Client: The target is a 2Fe-2S ferredoxin from Alphaproteobacteria: MAKITFVNRDGSETVVDARDGLSVMEVAIDNDVDIEAACEGSLACATCHMVVDSDWYDKLDPPSDEEEDMLDLAFGLTRTSRLTCQIRVSGAIDGLRVKLPDE

The starting nanobody is: EVQLVESGGGLVQPGRSLTLSCAASGFTVELGLMTWYRQAPGKQRELVAFILKGHTNYADSVKGRFTISRDNAKNSIYLQMNSLRPEDTALYYCAAFAYTPENPRRAYEYWGQGTQVTVSS

Consultant: Every structure and outcome here is a computed prediction, with no binding measured.

Client: Numbering sequentially along each chain, binder Arg105 only grazes target Phe75. If you tried R105N, what would you anticipate?

Consultant: Essentially no change in predicted binding, so the parent sequence stays. Asparagine grazes the same ring, suggesting a peripheral position.

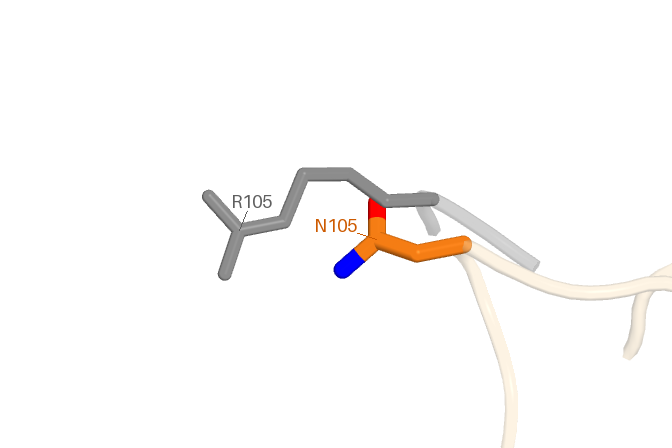
R105N, with the old side chain gray and the new one orange; target residues, blue in other close-ups, are too distant to appear. In every panel, a dashed line is a polar contact in that particular model; the text goes by what most predictions agree on, which may be fewer bonds.

Client: In CDR2, Leu52 rests against target Asp69 and Met70, and Lys53 forms salt bridges with target Asp69 and Asp72. Does L52F+K53R hurt binding?

Consultant: No, it is predicted to help, and this mutant becomes the parent sequence. Phe52 also reaches target Leu73, while Arg53 keeps both bridges and adds packing against Asp72. The larger side chains probably cover this helix better, though neither can be credited separately.

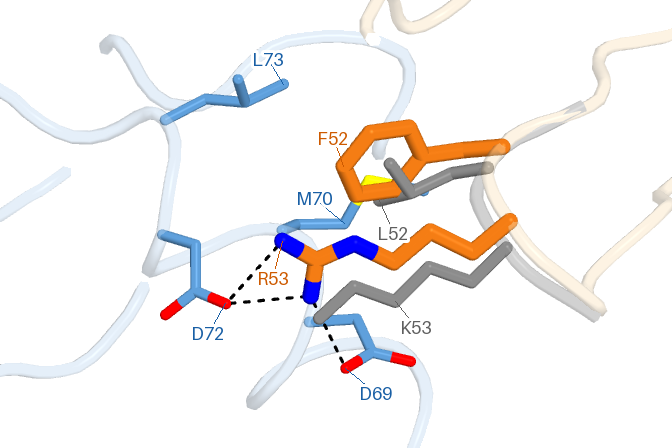
L52F+K53R beside target Asp69, Met70, Asp72 and Leu73.

Client: In CDR3, Tyr99 hydrogen-bonds to the target's Asp72 backbone and leans on its Leu73. Before I order Y99K, does it hurt?

Consultant: No, it is predicted to be neutral and is not kept. Lysine retains the hydrogen bond but loses the packing, which appears dispensable.

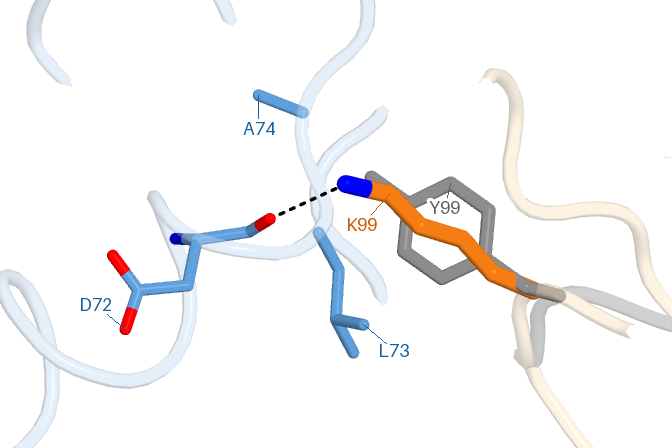
Y99K beside target Asp72, Leu73 and Ala74.

Client: Binder Phe52 and Arg53 together cover target Asp69, Met70, Asp72 and Leu73. What would you expect from F52I+R53K?

Consultant: A decline in predicted binding. The salt bridges survive, but Ile52 and binder Leu33 miss Leu73, and Lys53 does not pack against Asp72. Reduced coverage or isoleucine's branching near the backbone may be responsible.

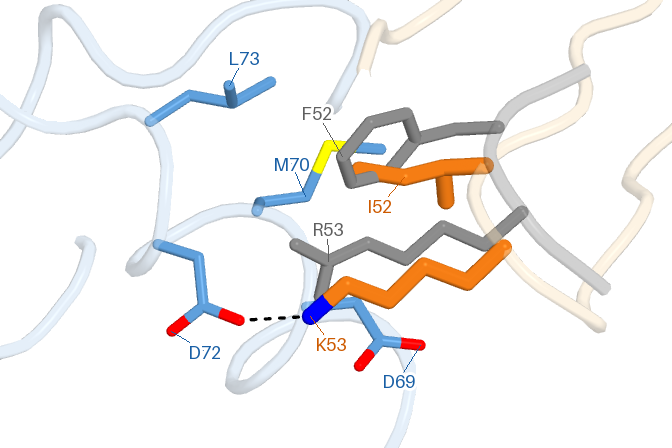
F52I+R53K beside target Asp69, Met70, Asp72 and Leu73.

Client: Leu33 in CDR1 contacts target Ala44, Met70 and Leu73, while Arg106 in CDR3 lies against target Phe75. Does L33F+R106L hurt?

Consultant: Yes, predicted binding is far worse. The binder cannot be placed reliably, so there are no new contacts to interpret. Phenylalanine may crowd position 33, but losing the arginine could also matter.

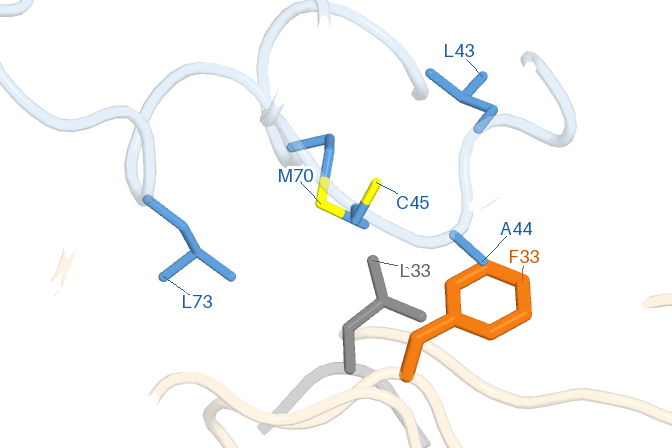
L33F beside target Leu43, Ala44, Cys45, Met70 and Leu73.

Client: Gly54 in CDR2 has no consistent target contact. Before I order G54E, does binding suffer?

Consultant: No, the prediction is essentially neutral, and glycine stays. The glutamate sits near target Asp69, a like charge, but perhaps has room to turn toward solvent.

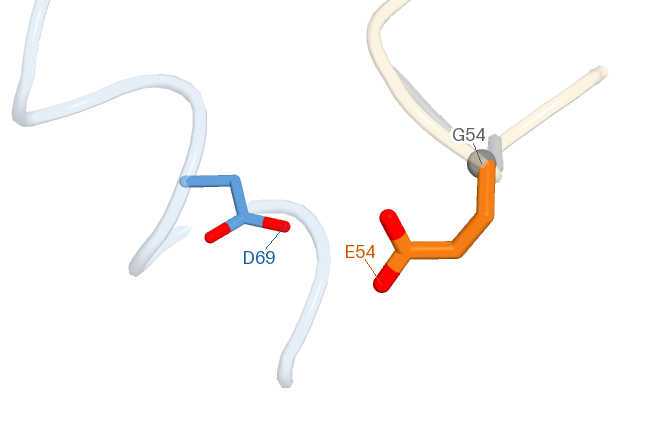
G54E beside target Asp69.

Client: Binder Asn57 brushes target Glu66, and Phe97 in CDR3 sits against target Cys45, Ala46, Thr47 and Leu73. What would you anticipate from N57D+F97L?

Consultant: Weaker predicted binding. Asp57 has no stable partner, and Leu97 retains only Leu73. Losing the ring's contact with the target loop could explain it, as could placing an acid near Glu66.

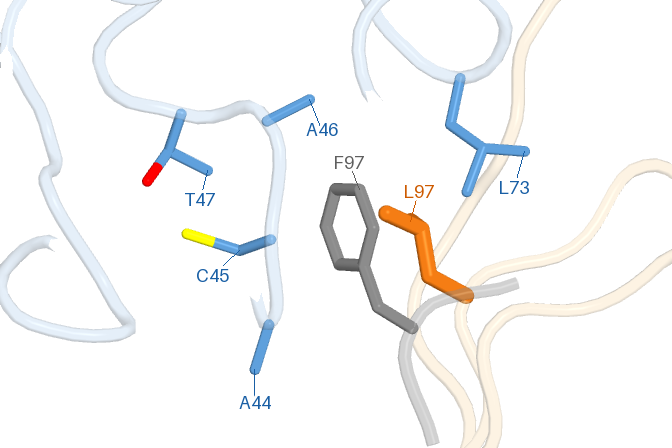
F97L beside target Ala44, Cys45, Ala46, Thr47 and Leu73.

Client: Phe50 in CDR2 touches target Leu43, Glu66 and Met70. Does F50M hurt binding?

Consultant: No, modelled binding is essentially unchanged, and the parent sequence stands. Methionine only skims Leu43 and Glu66, so the ring's packing seems to contribute little.

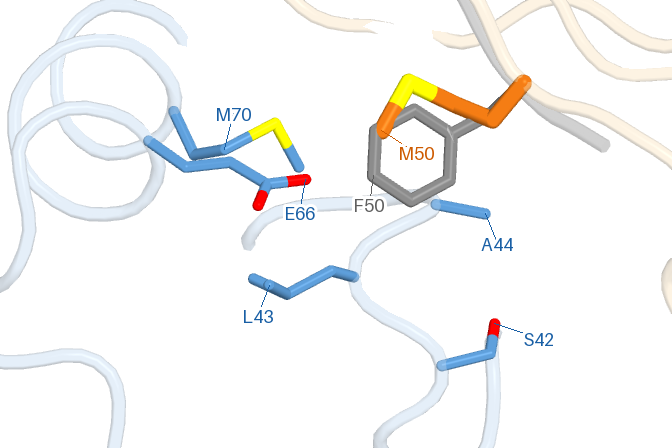
F50M beside target Ser42, Leu43, Ala44, Glu66 and Met70.

Client: Binder Leu33 and Phe50 both meet target Met70, among their other contacts. Before I order L33M+F50T, does it hurt?

Consultant: No, it is computed as neutral and is not adopted. Met33 keeps target Ala44 and Met70, while Thr50 just grazes Ala44. A new hydrogen bond from binder Asn57 to target Glu66 may offset the lost packing.

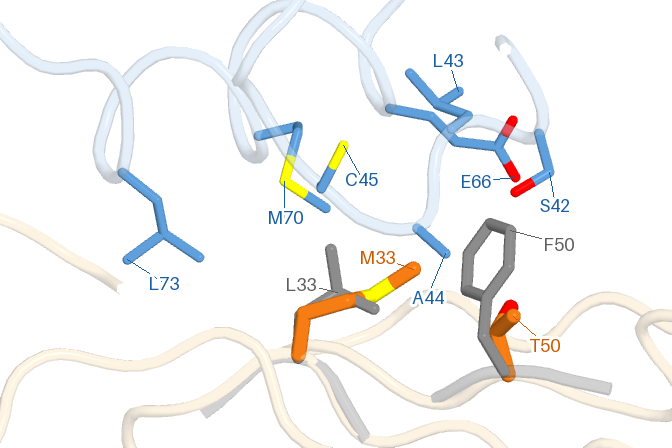
L33M+F50T beside target residues including Ala44, Glu66 and Met70.

Client: The same binder pair also covers target Leu43, Ala44, Glu66 and Leu73. What would you expect from L33G+F50S?

Consultant: A predicted decline. Gly33 hardly reaches Ala44, and Ser50 hydrogen-bonds to the target's Ser42 backbone. The binder shifts, gaining polar contacts with target Cys39, Glu40 and Glu66, but its Arg53 stops packing against the aspartates and its Phe97 leaves target Ala46. Shrinking both side chains this far may remove support for the original pose.

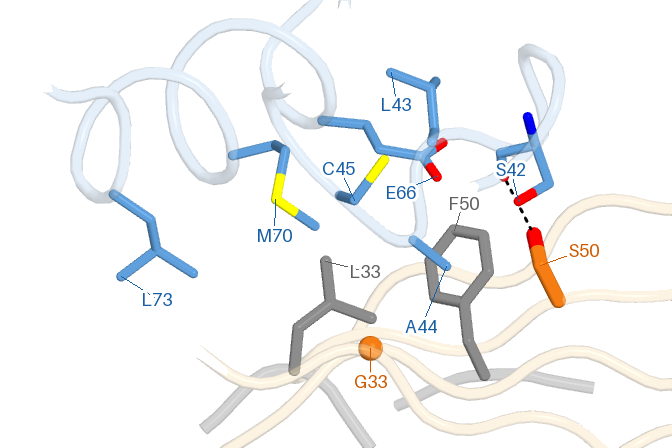
L33G+F50S beside target residues including Ser42, Ala44 and Met70.

Client: Binder Leu33 rests on target Ala44, Met70 and Leu73. Does L33S alone hurt?

Consultant: No, it improves predicted binding and joins the parent sequence. Serine trades that packing for a hydrogen bond to the Ala44 backbone, and binder Arg45 gains a salt bridge with target Glu40. A small hydroxyl-bearing side chain probably suits this spot because it can pair with the loop's backbone, as leucine's cannot.

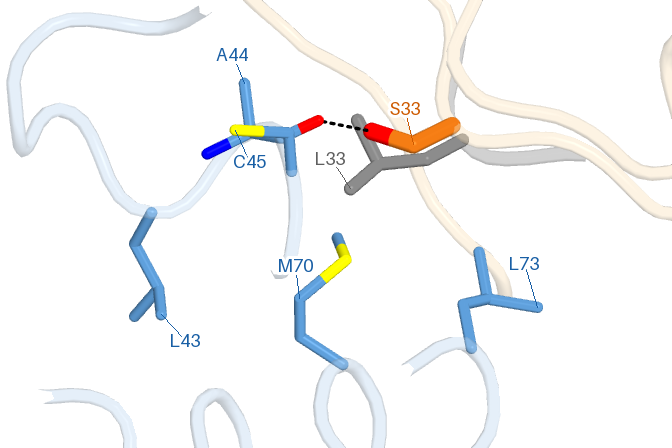
L33S beside target Leu43, Ala44, Cys45, Met70 and Leu73.

Client: Binder Arg106 lies against target Phe75. Before I order R106K, does binding suffer?

Consultant: No, the predicted effect is neutral, and arginine stays. Lysine makes the same contact, plausibly because either long, positive side chain can lie along an aromatic ring.

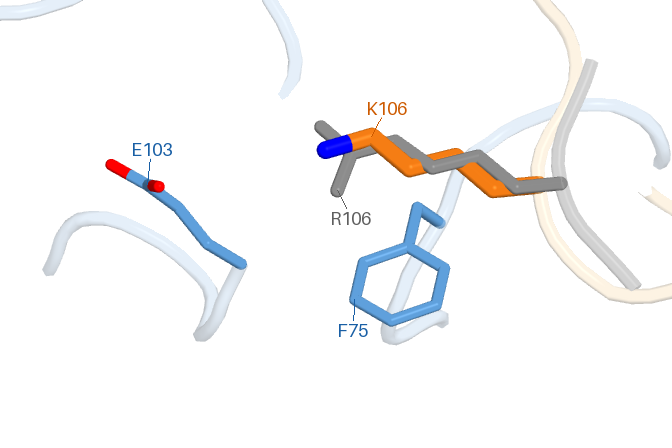
R106K beside target Phe75 and Glu103.

Client: Binder Gly54 still lacks a steady partner. What would you anticipate from G54E in this parent sequence?

Consultant: Essentially no predicted change, so it is left out. Glutamate again sits near the negative charge of target Asp69, and binder Phe50 loses target Leu43 at no apparent cost.

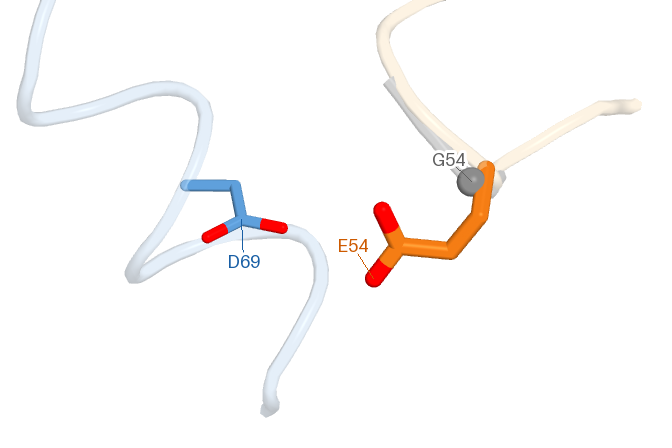
G54E beside target Asp69.

Client: Binder Asn57 now has no stable contact, while binder Tyr99 meets the target's Asp72 backbone and Leu73. Does N57R+Y99K hurt?

Consultant: No, it helps predicted binding, and both substitutions enter the parent sequence. Arg57 forms a salt bridge with target Glu66, hydrogen-bonds to the target's Ser42 and Leu43 backbone, and lies against Leu43 and Glu66. Lys99 makes only glancing contact. Since Y99K alone is neutral in an earlier parent sequence, arginine probably supplies the gain, its long, charged side chain linking loop and helix.

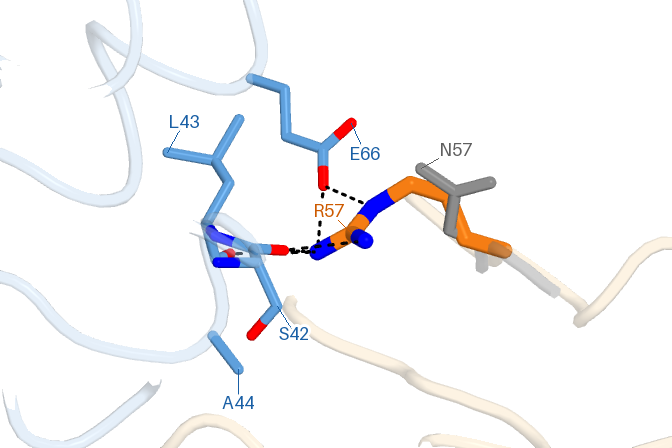
N57R beside target Ser42, Leu43, Ala44 and Glu66.

Client: Binder Phe50 now touches target Ala44 and Met70, and binder Phe97 covers target Cys45, Ala46, Thr47 and Leu73. Before I order F50V+F97M, does it hurt?

Consultant: Yes, predicted binding suffers. Val50 keeps only Ala44, while Met97 retains all the ring's partners and new contacts appear elsewhere, so contacts alone do not explain the decline. A rigid ring may fit better at 97, but this mutant does not isolate that.

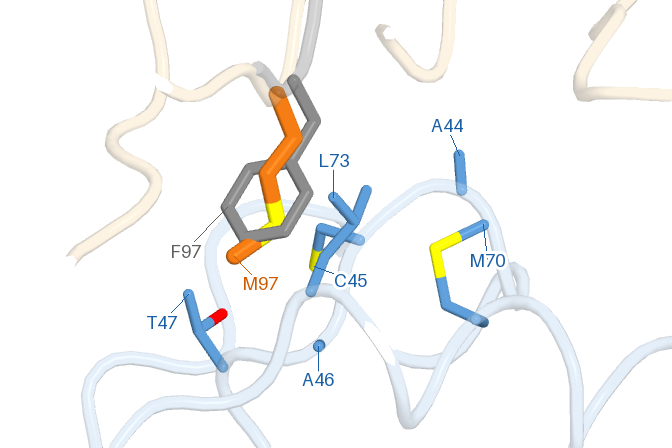
F97M beside target Ala44, Cys45, Ala46, Thr47, Met70 and Leu73.

Client: Binder Phe52 and Arg53 still cover target Asp69, Met70, Asp72 and Leu73. What would you expect from F52L+R53K?

Consultant: Essentially no change in predicted binding, so the parent sequence stays. Leu52 misses Leu73, and Lys53 keeps both salt bridges but loses the Asp72 packing. Binder Lys99 now rests on Leu73, which may compensate, or Ser33 and Arg57 may make the larger pair less necessary.

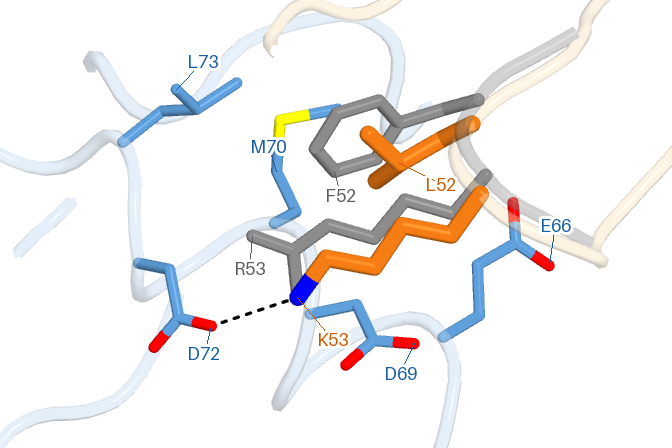
F52L+R53K beside target Glu66, Asp69, Met70, Asp72 and Leu73.

Client: Which design is best overall?

Consultant: The one carrying L33S+L52F+K53R+N57R+Y99K, which has a confidently modelled interface and is predicted to bind far better than the starting nanobody: EVQLVESGGGLVQPGRSLTLSCAASGFTVELGSMTWYRQAPGKQRELVAFIFRGHTRYADSVKGRFTISRDNAKNSIYLQMNSLRPEDTALYYCAAFAKTPENPRRAYEYWGQGTQVTVSS

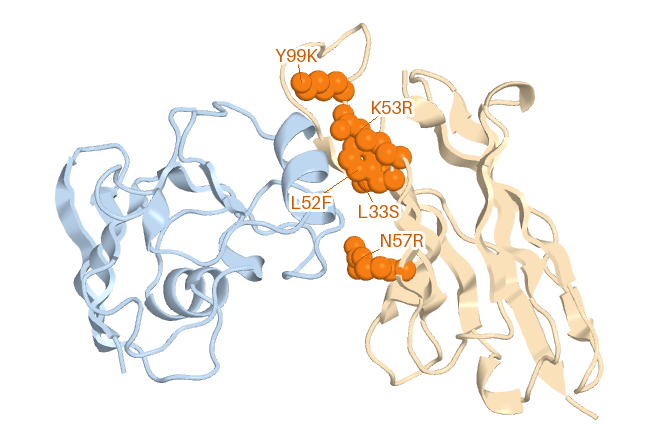
The final complex, with the target pale blue, the binder pale orange and the side chains that differ from the start as orange spheres.

Client: What does this target want from a binder?

Consultant: The predictions favor positive side chains facing its acidic helix: arginine at binder position 57 for Glu66 and the nearby loop backbone, and arginine or lysine at 53 for Asp69 and Asp72. They favor serine at 33 for the target's Ala44 backbone, and phenylalanine at 97 across its Cys45 loop and Leu73, although 97 is only varied in pairs.

At binder position 52, phenylalanine reaches target Leu73, though leucine with Lys53 does about as well in the final design. Arginine or lysine at 106 suits target Phe75. Binder His55 hydrogen-bonds to target Asp69 but is never varied, while positions 50, 54, 99 and 105 tolerate some change.

The predictions disfavor a bulky ring at 33 combined with leucine at 106, very small residues at both 33 and 50, isoleucine at 52 with Lys53, and both pairings that replace Phe97.